# A nanobody against the head decoration protein

A phenylalanine on a helix near the target's N terminus stood out at this site, surrounded by side chains from the nanobody's framework and CDR3. The target was the head decoration protein from Erwiniaceae. Every structure and binding effect described here was computed rather than measured.

Target sequence: MARFGRIFQSVDFRHAVVAYSGDGILQDRKLELSAPLTSDLVVGSVIDASGALIPDLSTPIAGVLVEPANAGDIFVVIASKEHTILKDQALVFSENANRDAIIAAMASDKYRFASWAEFALPTT

Starting nanobody: EVQLVESGGGLVQAGGSLGLSCSASGLTIRLAIMGWYRQAPGKQREFVARIISDTYIEYADTVKGRFTISRDNAKNTVYLQMNSLKPEDTAVYYCSSLRRRRDEYWGQGTLVTVSS

The two are predicted to dock like this:
């Protein structure tokens, strides 16, 4: 098997869900879970304190994963609200969740999201 | 143990199409960054395509519009559909995986030869 060295050094799960990090300093946080995960989680998963995907507005949000997590994990790595701008289309919620309503509630709770205007390229 | 096995390489005429497959075992591709790289004789390997999540896919500029990466999570298999092939696409194509914490693996490669 050939090893190509450092091909993956510039590639990272975080880019799938984080549009921008302020100050150039990574502020991702370790979140200890109330119990080991019962299932795998993909990058962009929006979870409660137990690691369950958020299903609605009544469930407090503990964070947004910036890397995947495996069943059995006792902690996850989440984005900092204060220092990141997230990609709203990359977020993963519980099946049948009202994504737009939950994202609006997240924005009211100091999460920041990329808008089309921030990423629109000049046509000229 | 993690294994990535490429298949589908062969000889094809310029302008033709070819589909590559990468079958993974020992890892769940849904939780990994899966990609394709290629290396022509005497050249450095180069990035071709990667799928980072269901909503985030990247292509090298040289293959955009001609190549499509996809995956079937149930079959634990990644695909590279190559259309409008050119002689400069001739290379050994490698499947790659990167799990969290930079745990990376590579396949043995499959040769694609594009004749003029």
């Amino acid at each position: 098997m050939a090893r190509f060295g450092r091909i993956f050094q510039s590639v990272d799960f975080r880019h799938a869900v984080v549009a921008y990090s302020g100050d150039g300093i990574l502020q991702d946080r370790k979140l200890e879970l109330s119990a080991p995960l019962t299932s795998d989680l993909v990058v962009g998963s929006v979870i409660d304190a137990s690691g369950a995907l958020i299903p609605d507005l009544s469930t407090p949000i503990a964070g947004v994963l910036v890397e995947p997590a495996n069943a059995g994990d006792i902690f996850v790595v989440i984005a900092s609200k204060e220092h990141t701008i997230l990609k709203d289309q990359a977020l993963v919620f519980s099946e049948n969740a009202n994504r737009d309503a939950i994202i609006a509630a997240m924005a009211s709770d100091k999460y920041r999201f990329a808008s089309w205007a921030e990423f629109a390229l000049p046509t000229t | 143990e993690v294994q990535l096995v490429e298949s589908g390489g062969g000889l094809v005429q310029a302008g033709g199409s070819l589909g590559l497959s990468c079958s993974a075992s020992g890892l769940t591709i849904r939780l990994a960054i899966m990609g394709w790289y290629r290396q022509a004789p005497g050249k450095q390997r180069e990035f071709v395509a990667r799928i980072i999540s269901d909503t985030y896919i990247e292509y090298a500029d040289t293959v955009k519009g001609r190549f499509t990466i996809s995956r079937d999570n149930a079959k634990n298999t990644v695909y590279l559909q190559m259309n409008s092939l050119k002689p400069e696409d001739t290379a050994v194509y490698y499947c790659s995986s990167l799990r969290r914490r930079r745990d990376e693996y590579w396949g043995q490669g499959t040769l694609v030869t594009v004749s003029s």

Numbering is sequential along each chain rather than by an antibody scheme. The phenylalanine was target Phe8, and every swap was made in the nanobody.

## The CDR2 edge and neighbouring CDR1

Ser53Tyr replaced a CDR2 serine that grazed target Ala16 and Val43. Predicted affinity decreased sharply, and the mutant could not be placed reliably on the target. There was probably too little room for a ring.

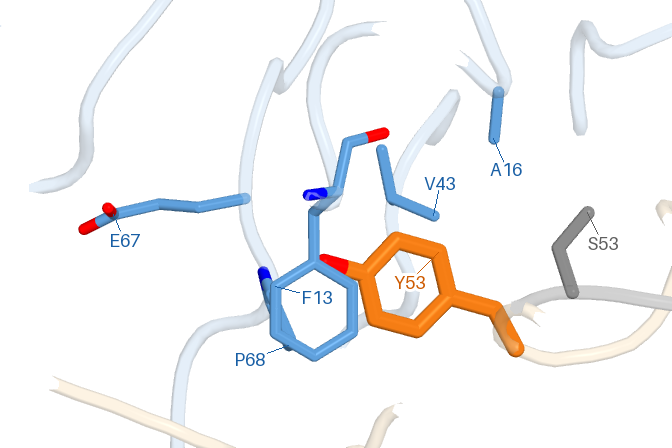
Ser53Tyr laid onto the earlier pose near target Ala16 and Val43, with the old side chain gray, the new one orange and target residues blue. In every panel, a dashed line is a polar contact in that particular model; a bond that most other predictions lack is treated as absent in the text.

Arg30Ser and Thr55Ile changed a CDR1 arginine resting on target Val42 and a CDR2 threonine skimming Gln89 and Ala90. Predicted binding was greatly reduced. Ile55 settled against target Gln89, but Ser30 hardly reached Val42, a loss that may have outweighed the gain.

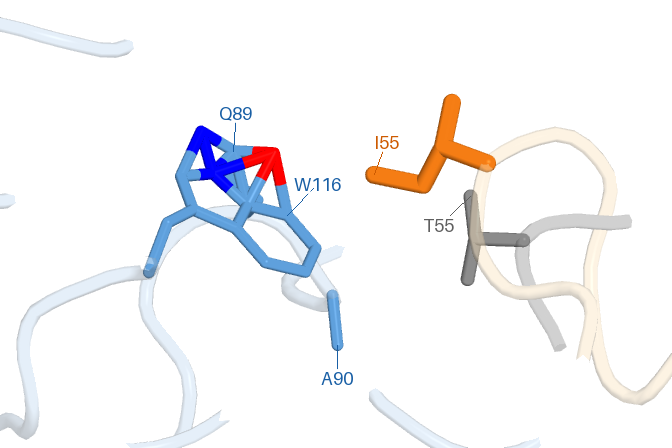
Thr55Ile beside target Gln89, Ala90 and Trp116.

## CDR3 and the flanking loops

Leu98Trp and Glu104Asp altered CDR3 residues that both lay against target Phe8, with the glutamate also forming a salt bridge to Arg3. Predicted affinity decreased. Trp98 reached target Phe8 and Val11, while the shorter Asp104 kept Phe8 but lost Arg3. Binder Arg99 gained contacts, and Arg100 traded its hydrogen bonds to target Pro68 and Asn70 for a salt bridge with Glu67, suggesting that the loop had shifted unfavorably.

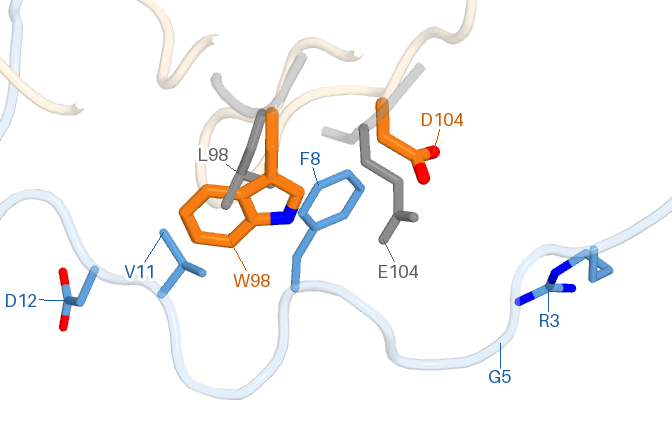
Leu98Trp and Glu104Asp with target Arg3, Phe8 and Val11.

In the Tyr56Gln and Ser97Phe mutant, the original tyrosine had covered target His15 and Ala16, and the serine had only brushed Phe8. The reduction in predicted binding was large, and no dependable pose emerged. Losing the aromatic surface in CDR2 or crowding the base of CDR3 could each have been responsible.

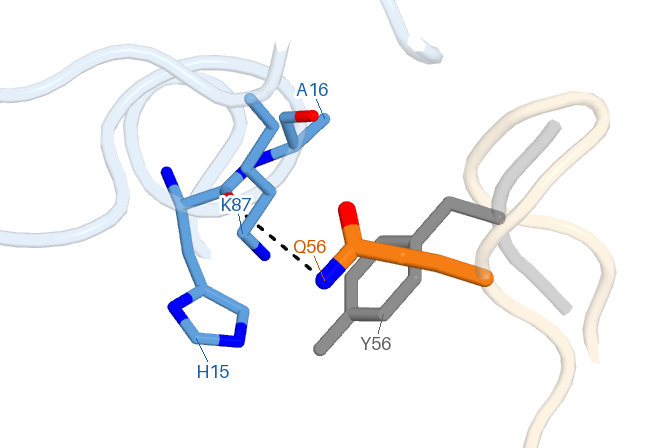
Tyr56Gln near target His15, Ala16 and Lys87.

Arg100Met removed an arginine that hydrogen-bonded to target Asn70 and the Pro68 backbone and paired with Asp73. Predicted affinity decreased steeply, leaving the pose uncertain. Methionine is long but offers neither a charge nor a side-chain donor, so this acidic patch probably needed a cation.

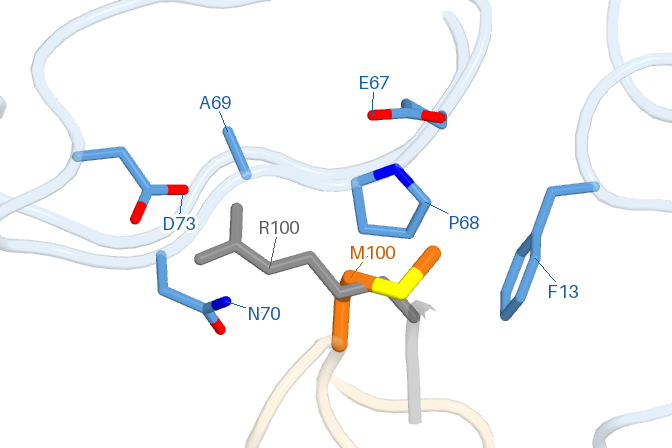
Arg100Met among target Glu67, Pro68, Asn70 and Asp73.

Leu31Tyr and Leu98Gln exchanged a CDR1 leucine nestled among target Asp40, Val42 and Pro68 and the CDR3 leucine on Phe8. Predicted binding was much reduced, with no convincing placement. Tyrosine may have been too bulky for its niche, or glutamine too polar for an aromatic neighbour.

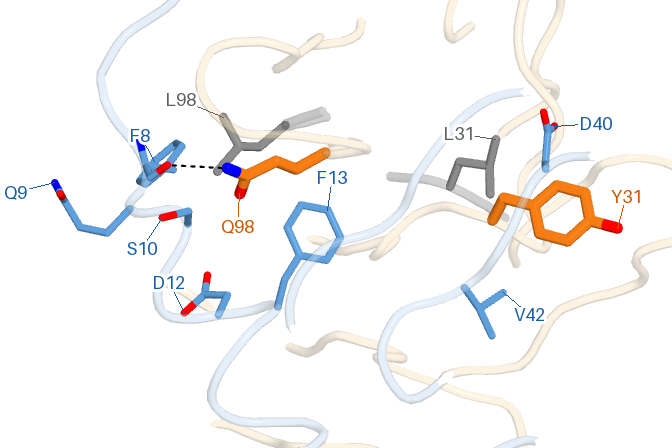
Leu31Tyr and Leu98Gln with target Phe8, Asp40 and Val42.

Arg101Ser shortened a CDR3 arginine that made only glancing contact with target Phe75. Predicted affinity increased, and this mutant replaced the starting design as the current lead. Ser101 had no persistent partner, and binder Trp106 lost its contact with target Phe4, so the contacts did not explain the gain. Shedding a largely unused charge from an arginine-rich loop may have helped.

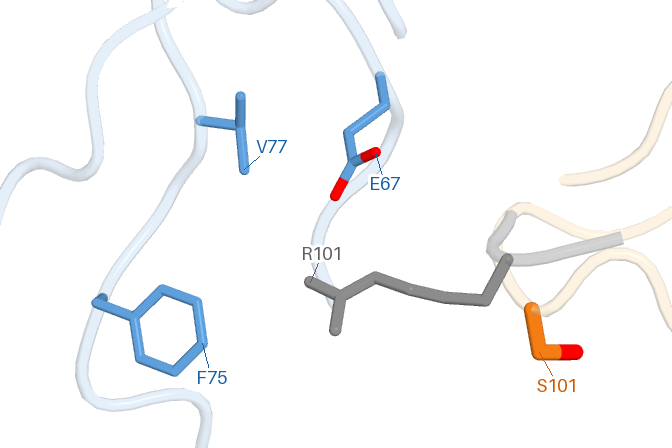
Arg101Ser near target Glu67, Phe75 and Val77.

With Ser101 carried forward, Arg100Asn was combined with Glu104Trp. In the current lead, Arg100 lay along target Glu67 and Pro68, bonding to the Pro68 backbone and Asp73, while Glu104 leaned on Phe8. Predicted binding was severely reduced, and the complex was poorly defined. Asparagine lacks arginine's reach and charge, though the bulky tryptophan may also have contributed.

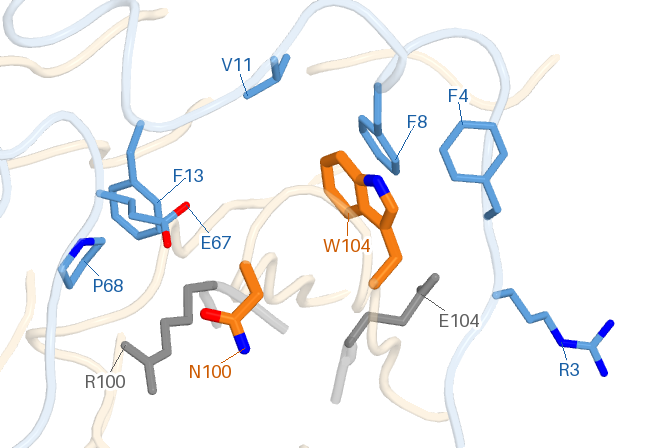
Arg100Asn and Glu104Trp with target Phe8, Glu67 and Pro68.

## CDR1 and its surroundings

Leu31Ile and Ala32Gly changed the leucine against target Asp40, Val42 and Pro68 and an alanine just touching Phe13. A large decrease in predicted affinity followed, without a trustworthy pose. Branching nearer the backbone at 31, or glycine's flexibility at 32, might have disturbed the loop.

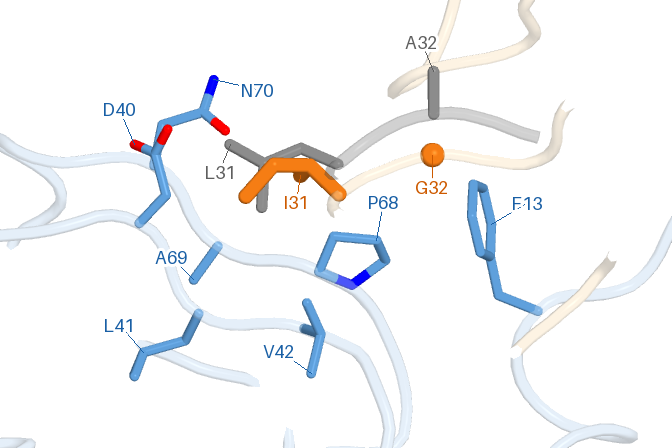
Leu31Ile and Ala32Gly beside target Phe13, Asp40, Val42 and Pro68.

Ala32Leu and Ser53Phe enlarged residues in light contact with the target, the alanine at Phe13 and the serine at Ala16 and Val43. Predicted binding was strongly reduced, and the nanobody found no clear seat. Crowding seemed likely, as with Ser53Tyr, although the leucine's share could not be separated.

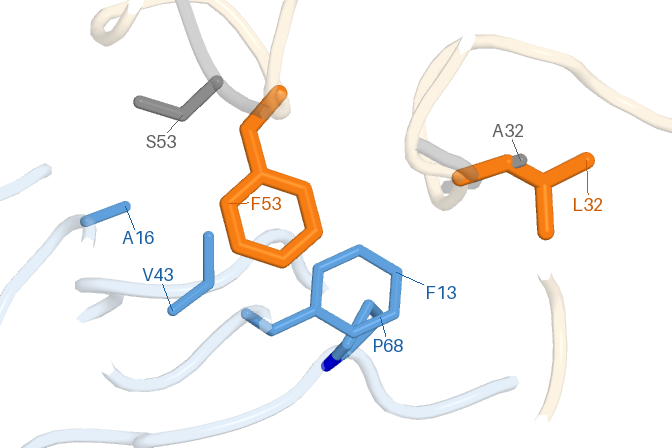
Ala32Leu and Ser53Phe laid onto the earlier pose near target Phe13, Ala16 and Val43.

Leu31Lys put a charge in place of the leucine lying on target Asp40, Val42 and Pro68. Predicted affinity decreased greatly, and no reliable arrangement was found. Despite the nearby aspartate, this niche apparently favored a compact nonpolar side chain.

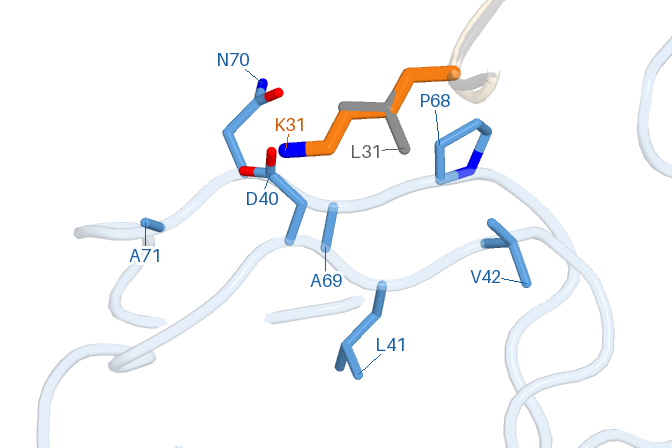
Leu31Lys laid onto the earlier pose beside target Asp40, Val42 and Pro68.

Ile29Val and Ile33Leu altered one isoleucine with no lasting target contact and another spanning target Val11, Asp12 and Phe13. Predicted binding was reduced by a wide margin, with the placement unresolved. Both swaps preserved hydrophobicity, so shape probably mattered, either at the interface or within the loop.

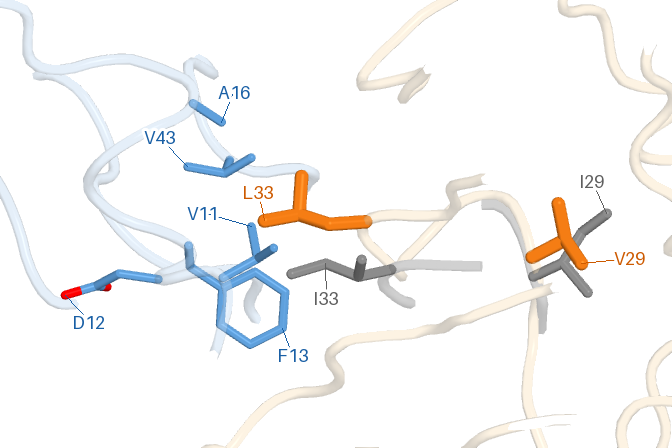
Ile29Val and Ile33Leu with target Val11, Asp12 and Phe13.

## CDR3 between Phe8 and the acidic patch of the target

Glu104Arg reversed the charge of the residue leaning on target Phe8. Predicted affinity decreased sharply. Arg104 merely grazed target Gln9 and Val11, while binder Tyr37 lost target Ile7 and binder Trp106 lost Phe8. The arginine seemed to have loosened the packing around this helix.

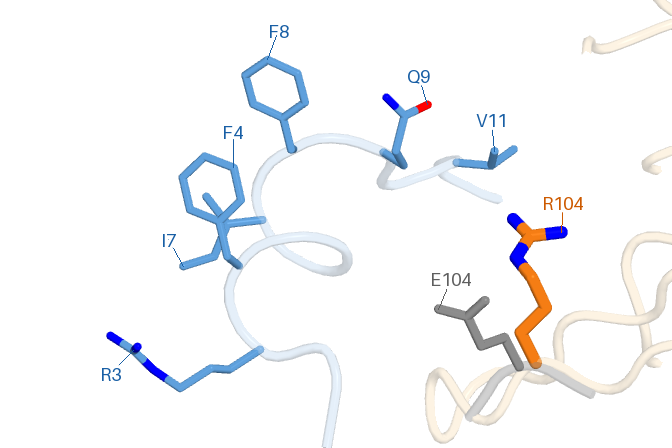
Glu104Arg near target Ile7, Phe8, Gln9 and Val11.

Arg100Asn and Arg102Trp replaced the arginine engaging target Glu67, Pro68 and Asp73 and another that hydrogen-bonded to the backbone of Phe8 and Val11. Predicted binding was heavily reduced, and no pose was secure. Probably neither newcomer could reproduce those polar links, but their separate costs were unknown.

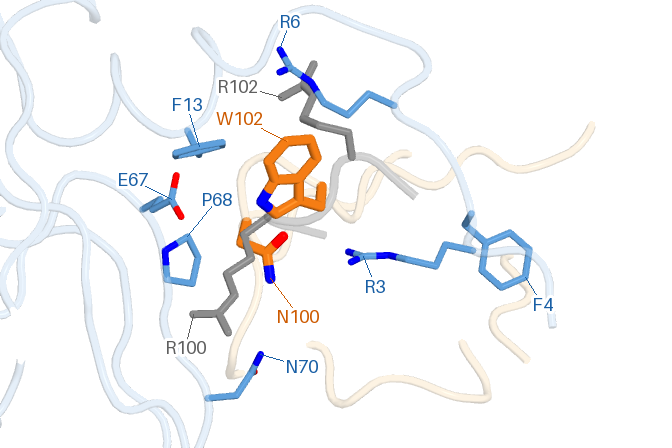
Arg100Asn and Arg102Trp with target Arg6, Phe13, Glu67 and Pro68.

Arg99Met and Arg100Lys changed an arginine that brushed target Phe13 and its neighbour on Glu67, Pro68 and Asp73. Predicted binding was improved, and both swaps joined Ser101 in the current lead. Met99 still only brushed target Phe13. Lys100 preserved the arginine's contacts, including the backbone hydrogen bond and salt bridge, and added packing against Phe13, although binder Leu31 lost target Val42. Lysine's fit, less crowded charge in the loop, or both could explain the gain.

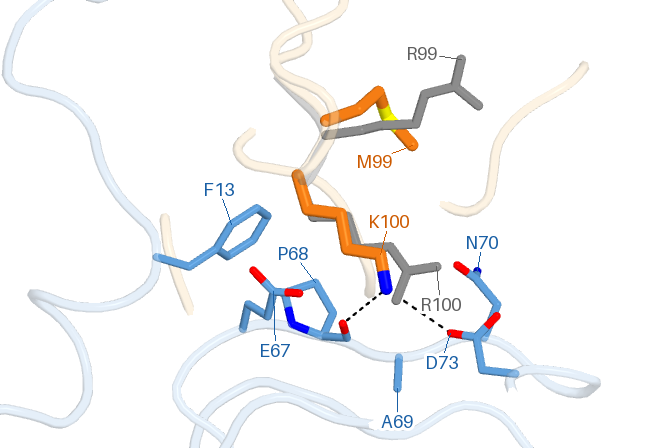
Arg99Met and Arg100Lys among target Phe13, Glu67, Pro68 and Asp73.

## Packing around target Val11 and Pro68

Leu98Ala trimmed a leucine that now rested on target Phe8 and Val11. Predicted affinity decreased. Ala98 reached neither and only skimmed Phe13, and binder Arg102 lost its hydrogen bonds to the target backbone. Binder Leu31 regained target Val42 and Lys100 paired with target Glu67, but these gains did not compensate. The leucine probably both filled space and helped position Arg102.

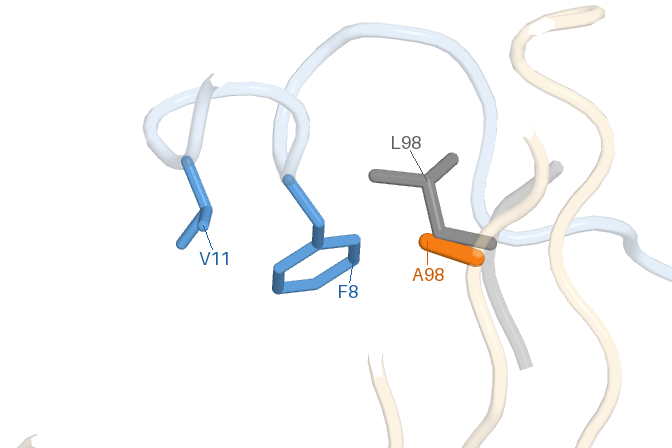
Leu98Ala beside target Phe8 and Val11.

Leu31Val and Arg50Val shortened the leucine on target Asp40 and Pro68 and a CDR2 arginine lying against Val11. Predicted binding was reduced. Val31 kept only target Pro68, and Val50 left Val11 for a faint contact with Phe8. Nearby packing rearranged, and binder Arg102 lost its bond to the target Phe8 backbone. Either valine may have been too short.

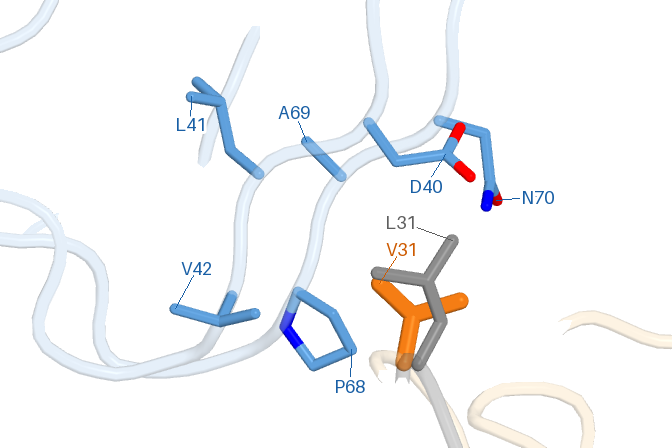
Leu31Val near target Asp40, Val42 and Pro68.

## The whole interface

The best design overall carried Arg99Met, Arg100Lys and Arg101Ser. Its predicted binding was greatly improved over the start, and its interface was modelled with confidence.

Final nanobody: EVQLVESGGGLVQAGGSLGLSCSASGLTIRLAIMGWYRQAPGKQREFVARIISDTYIEYADTVKGRFTISRDNAKNTVYLQMNSLKPEDTAVYYCSSLMKSRDEYWGQGTLVTVSS

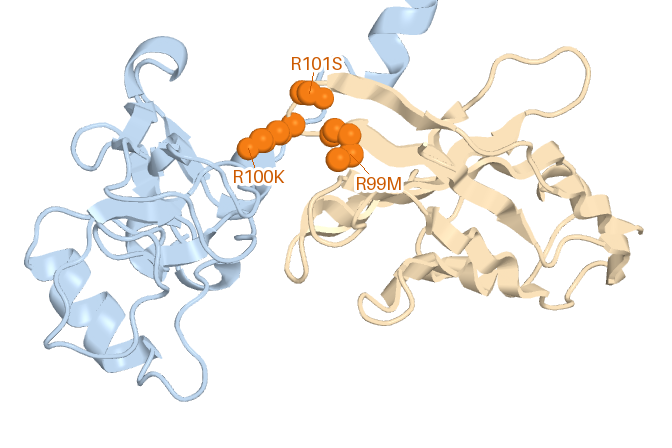
The final complex, with the target pale blue, the binder pale orange and side chains differing from the start as orange spheres.

The predictions favored a binder that enclosed target Ile7 and Phe8 with aromatic Tyr37 and Trp106, supported on Phe8 by Leu98 and Glu104, while Arg102 hydrogen-bonded to the adjacent target backbone. Binder Ile33, Arg50 and Ile52 covered the target stretch from Val11 to Phe13, and binder Tyr56 lay on target His15 and Ala16, though none of these was tested alone. Across the site, the models preferred leucine at binder position 31 and a long cation at 100 to reach target Pro68 and Asp73, with lysine alongside Met99 faring best.

A small neutral serine was favored over arginine at binder position 101. The predictions argued against an aromatic ring at 53, lysine at 31, alanine at 98, a neutral residue at 100 and arginine at 104, and even conservative paired swaps in CDR1 fared poorly.